# Fitting a minibinder to bacterial thioredoxin

The landmark of this site is a tryptophan that sits immediately before the active-site cysteine motif of the target, a bacterial thioredoxin. An 87-residue minibinder lies across that ring and a neighboring loop that presents a methionine. All structures and binding effects described here come from computation, and none has been measured.

Target sequence: MAIDATAETFDKDVQGSMTIVDFWAPWCGPCKMMEPAMQNLEKQYGDKIKFVRMNVDGNQEIAQRYKVMSVPSLVLFKDGQAKEKVTGYYPEAKLAHYFERKITE

Starting binder: DEEEFYRLLESVESERELRRLLRVKDRIAREIDREGDNERRFERLVRRISSISRRRARKILRLLRRAEGGDLSGYWFVYFLVKKRAQ

At the outset, binder A29 and I32 in helix 2, F42 in helix 3 and F77 in helix 5 surround target M69. Binder W76 spreads over a patch that includes target W27, V56 and V68 through V71, while binder F80 rests on target W27 and Q60. Salt bridges join binder D33 to target K85 and binder E39 to target K67.

Each trial makes swaps in the working design, meaning the best binder so far, and is judged against it.

## The surface around target M69, K67 and Q60

Trial 1 assesses the F42E and L72G variant, and its predicted binding is far weaker than that of the working design. Binder F42 normally lies against target Q64, K67 and M69, whereas loop residue L72 only grazes target W27. The variant cannot be placed reliably. Putting a carboxylate where a ring covers methionine is a plausible cost, though glycine may also loosen the loop.

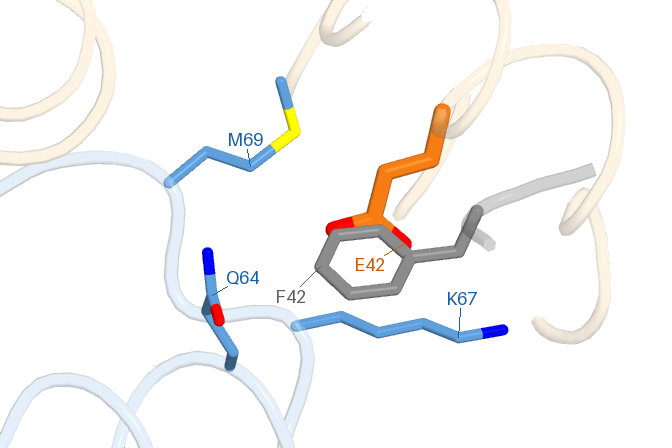
Binder F42E, with the old side chain in gray, the new one in orange, and target Q64, K67 and M69 in blue. In every panel, a dashed line is a polar contact in that particular model; some don't hold up in repeat predictions, and the text doesn't count them.

Under E39Y and F77D, in trial 2, predicted affinity drops steeply. Tyrosine cannot reproduce the salt bridge from binder E39 to target K67, and aspartate puts a charge where F77 offers target M69 a nonpolar face. Either could be responsible, and no dependable pose emerges to show the new contacts.

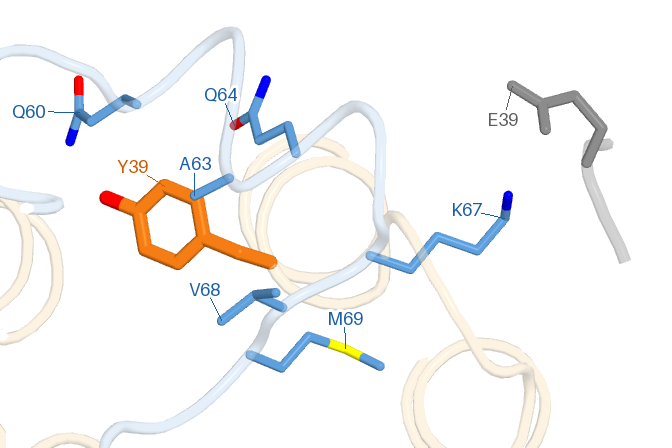
Binder E39Y, overlaid on the earlier design's pose, near target Q64, K67 and M69.

Trial 3 pairs V46L with F80W, and the prediction is unfavorable. Binder V46 in helix 3 just brushes target Q64, while F80 sits against target W27 and Q60. Both swaps add bulk, so crowding is conceivable, but the variant's placement is too uncertain to confirm it.

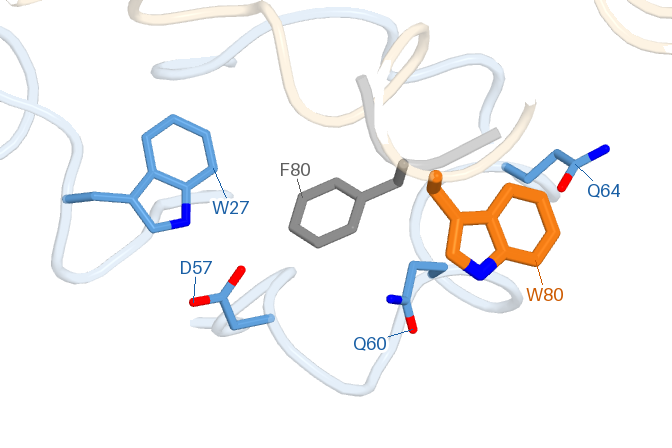
Binder F80W with target W27, D57, Q60 and Q64.

The trial 4 variant carries F42Y and D71S, and its modelled binding is weaker. Binder loop residue D71 has only a glancing contact with target W27. Tyrosine keeps the ring at 42 but adds a hydroxyl, which may be awkward to accommodate among target Q64, K67 and M69. Without a trustworthy pose, that remains a guess.

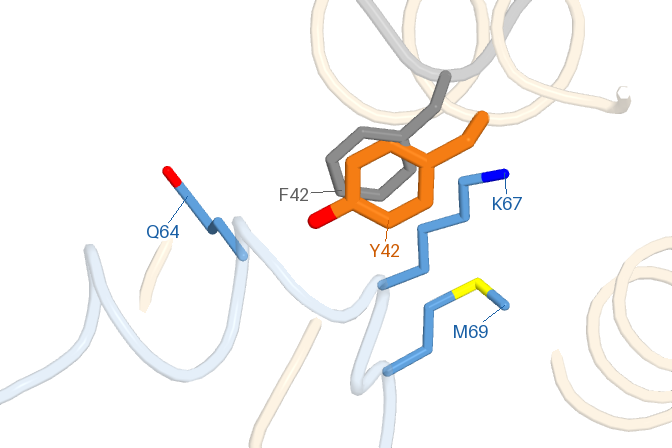
Binder F42Y with target Q64, K67 and M69.

With I32R and F77D, in trial 5, computed affinity falls sharply. Both original side chains press on target M69, both replacements are charged, and the complex has no well-defined arrangement. F77D has now appeared in two large losses, which fits a preference for nonpolar neighbors around the methionine without isolating the cause.

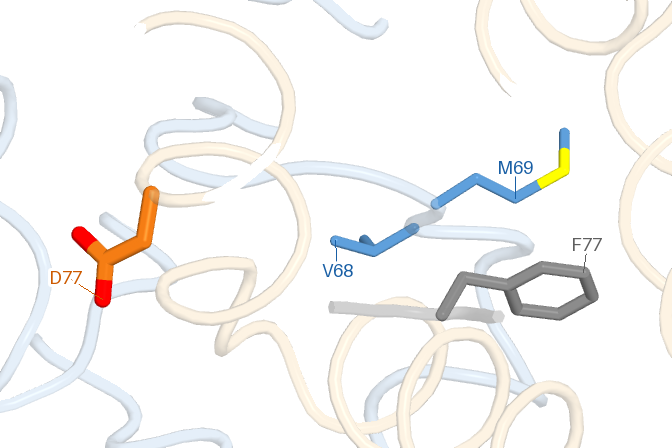
Binder F77D, overlaid on the earlier design's pose, beside target V68 and M69.

## Helix 2 and the neighboring loops

For K25N with Y79R, in trial 6, the prediction is favorable. Binder K25 in helix 2 scarcely reaches target M69, but the shorter, neutral asparagine hydrogen-bonds to its backbone. In helix 5, Y79 has no consistent partner, whereas R79 lies against target W27, and arginine generally suits an aromatic face.

Binder D26 also gains a hydrogen bond to target S70, and binder A29 and D33 settle against target T87 and K85 respectively, although I32 leaves the methionine. Helix 2 appears to reseat, but either swap could supply the gain. Both enter the working design.

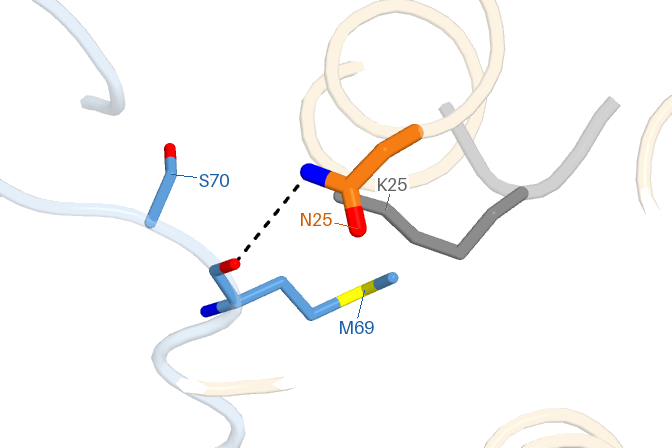
Binder K25N with target M69 and S70.

Trial 7 examines D26T with R79I, and binding is predicted to be much weaker. These swaps replace the aspartate bonded to target S70 and the arginine lying on target W27. The β-branched replacements may reach those partners poorly and sit less comfortably in helices, though no reliable pose is available to check.

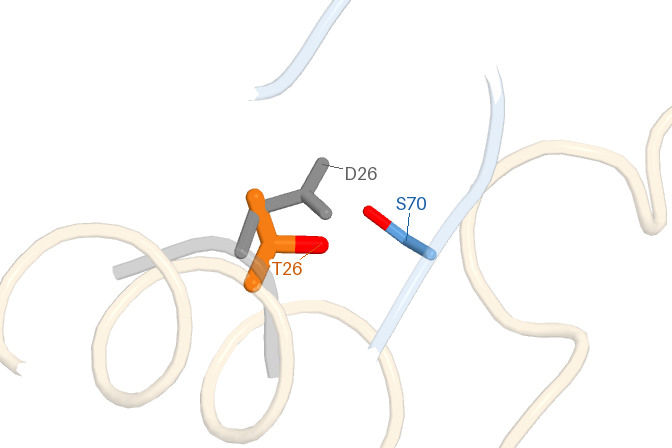
Binder D26T beside target S70.

Under I32W and L81Y, in trial 8, expected affinity goes down. Binder position 32 moves its contact from target K67 to M69, and Y81 in helix 5 hydrogen-bonds to target Q64, which leucine only skims. However, binder N25 trades its hydrogen bond to the methionine's backbone for simple packing, D26 loses target S70, and F42 comes off target M69. The larger rings may win their contacts by displacing more useful ones.

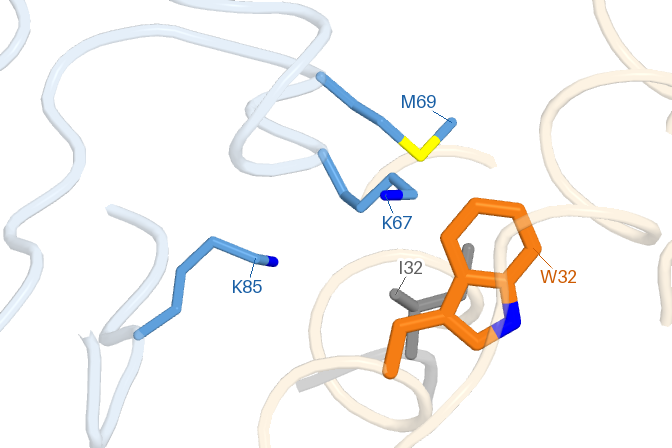
Binder I32W with target K67, M69 and K85.

Trial 9 combines R30G and Y75E, with a strongly unfavorable prediction. Glycine gives up a faint contact from helix 2 to target T87, G88 and Y90, and may weaken the helix. In the loop, binder Y75 rests on target S70, while glutamate merely grazes target W27. Hydrogen bonds from binder G69 and S73 to the backbone of target W27 and G29 also vanish, suggesting a wider disturbance of the loop.

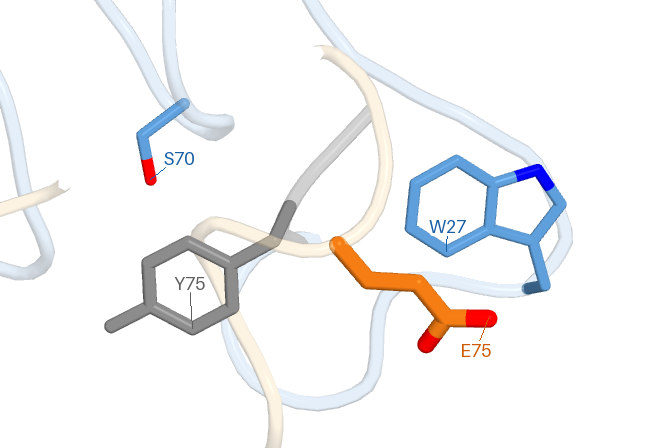
Binder Y75E with target W27 and S70.

In trial 10 the variant is I32H with L45F, and its computed binding is far weaker. In the working design, I32 leans on target K67, and L45 in helix 3 on target M69. A polar imidazole and a larger rigid ring may fit these aliphatic positions poorly, but their contacts cannot be assigned with confidence.

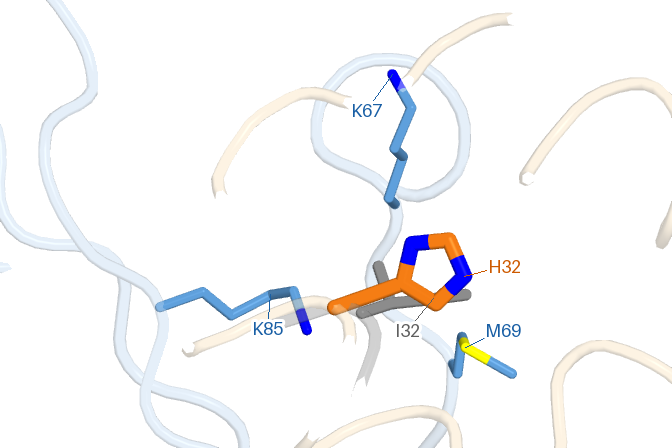
Binder I32H with target K67, M69 and K85.

With R30N and N38S, in trial 11, predicted affinity goes down markedly. Binder R30 only skirts target T87, G88 and Y90, and loop residue N38 lies against target K67. The variant has no settled pose, and these modest contacts do not readily explain so large a loss. Effects on the binder's own fold are possible.

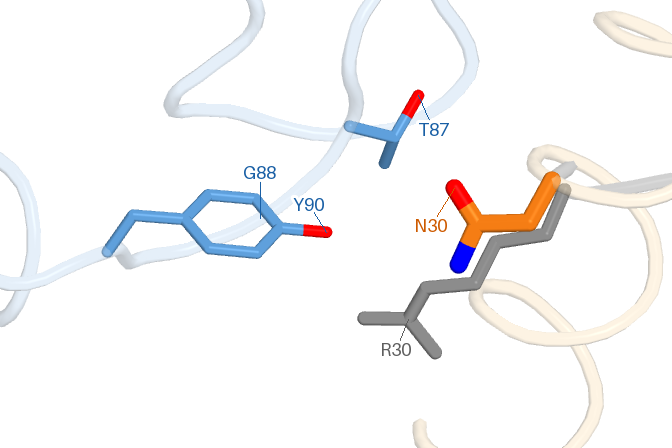
Binder R30N with target T87, G88 and Y90.

## The patch between target W27 and V71, and its flanks

Trial 12 brings L72Y and W76P, and the prediction is strongly favorable. Binder position 72 makes no persistent target contact with either side chain. At the start of helix 5, W76 touches target W27, V56, Q60, A63, Q64, V68 and S70, and hydrogen-bonds to the V68 backbone. Proline covers a smaller patch of target W27, V56, S70 and V71, while binder N25 adds packing against target M69.

Proline is often comfortable in a helix's first turn, and its compact ring may steady the adjoining loop or allow a closer fit. An indirect contribution from Y72 cannot be excluded. Both swaps join the working design.

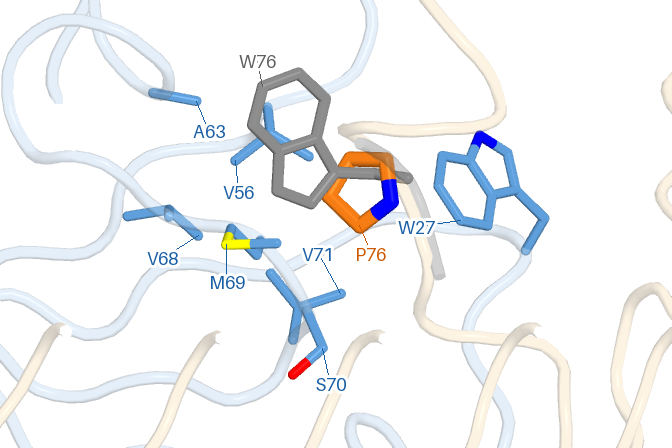
Binder W76P among target residues including W27, V56, S70 and V71.

Trial 13 assesses I28F with L81Y, and modelled binding is far weaker than that of the new working design. Binder position 28 in helix 2 touches target M69 before and after, and Y81 makes fuller contact with target Q64 than leucine does. The contacts leave the loss unexplained, although L81Y also features in the losing variant of trial 8.

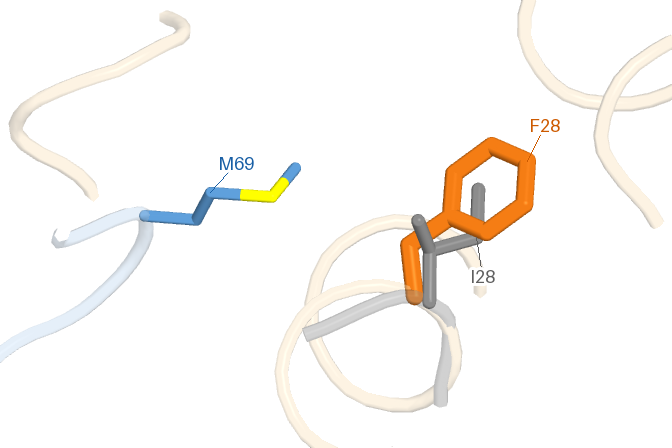
Binder I28F beside target M69.

Under F42Y and G74S, in trial 14, expected affinity falls a long way. Binder Y42 retains target Q64, K67 and M69. In the loop, S74 keeps glycine's main-chain hydrogen bond with target V71 and adds contact with target W27 and C28. Yet packing is lost between binder N25 and target M69, and between binder Y75 and target S70. Even a small side chain at 74 may act as a wedge, though F42Y is also suspect after trial 4.

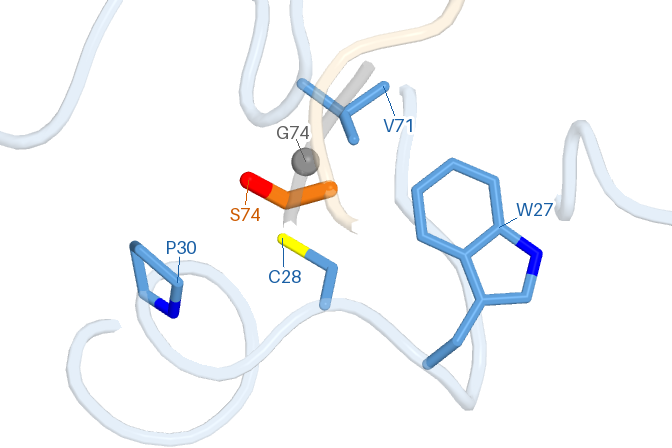
Binder G74S with target W27, C28, P30 and V71.

For N25F with F80Y, in trial 15, the computed effect is strongly unfavorable. Binder F25 still touches target M69, but its ring cannot hydrogen-bond to the backbone. Y80 keeps target Q60 and adds E61. Meanwhile binder D26 loses target S70, I28 loses target M69, and I32 shifts from target K67 to M69. As in trial 8, the loss coincides with helix 2 giving up its hydrogen bonds to this loop, which suggests that they matter.

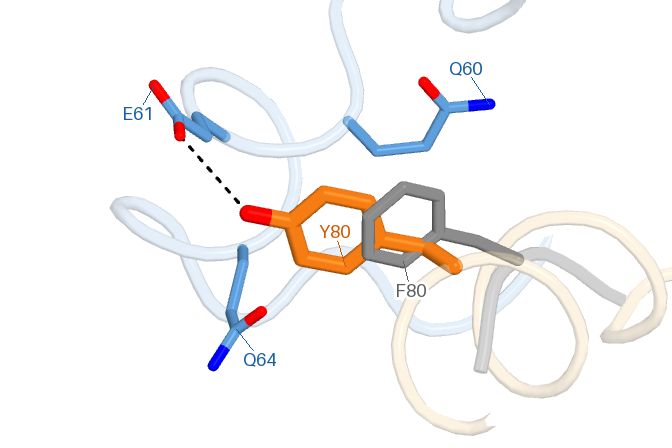
Binder F80Y with target Q60, E61 and Q64.

The trial 16 variant carries D71S and R79Q, and its predicted binding is on par with the working design's. Binder position 71 stays marginal, brushing target W27 instead of P30, while Q79 leaves target W27 and just reaches Q60. Binder I32, L45 and P76 lose contact with target K67, M69 and V71 respectively. New contacts from helix 2 to the target strand at K85, V86 and T87 may compensate. Neither swap is kept.

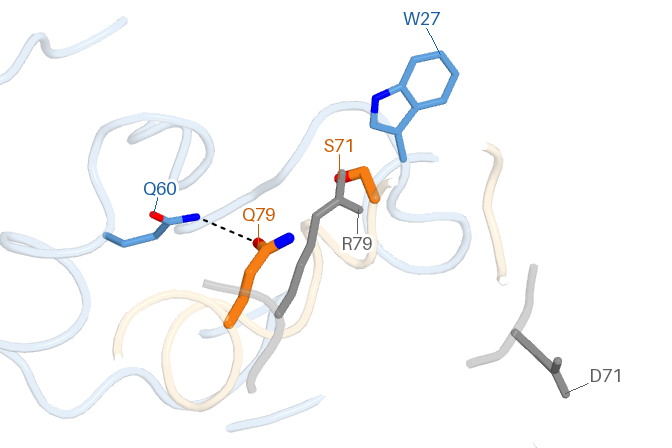
Binder R79Q and D71S with target W27 and Q60.

With N25F and G74D, in trial 17, computed affinity drops heavily. The first swap removes the amide that bonds to the backbone of target M69. The second adds bulk and charge where the binder's main chain meets that of target V71. No convincing pose results, but both explanations agree with the earlier losses involving these positions.

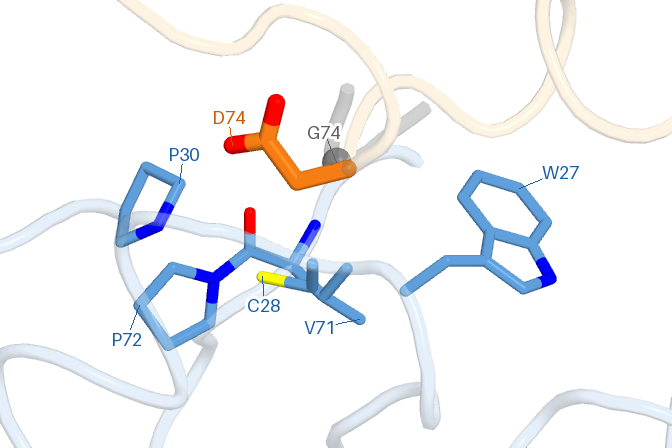
Binder G74D with target W27, C28, P30, V71 and P72.

## The interface as a whole

The best design is that of trial 12, carrying K25N, L72Y, W76P and Y79R, and it is predicted to bind far better than the start.

Final binder: DEEEFYRLLESVESERELRRLLRVNDRIAREIDREGDNERRFERLVRRISSISRRRARKILRLLRRAEGGDYSGYPFVRFLVKKRAQ

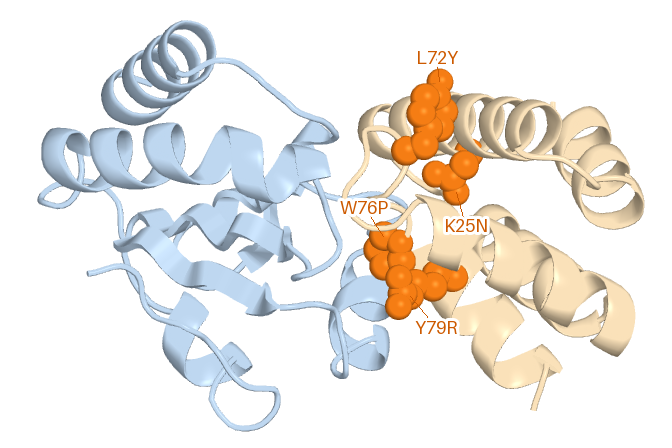
The final complex, with the target in pale blue, the binder in pale orange and the side chains that differ from the start as orange spheres.

Because the swaps come in pairs, preferences at single positions are inferences. The predictions favor a nonpolar collar around target M69, built from binder I28, A29, F42, L45 and F77. At its rim they favor short polar side chains, with binder N25 bonding to the methionine's backbone, D26 to target S70, and D33 to target K85 and T87. Target K67 is met by aliphatic I32, the N38 amide and acidic E39.

Near target W27, the favored fit is close and relies heavily on backbone. Binder G69 and S73 bond to the target's main chain, G74 pairs with target V71, and compact P76 nestles alongside. Aromatic Y75 and F80 cover target S70 and Q60. Binder R79 lies on the tryptophan, although glutamine does about as well there when accompanied by D71S.

The predictions argue against charge or extra bulk in the methionine collar, a side chain at binder position 74, and any new packing that costs the hydrogen bonds to target M69 and S70.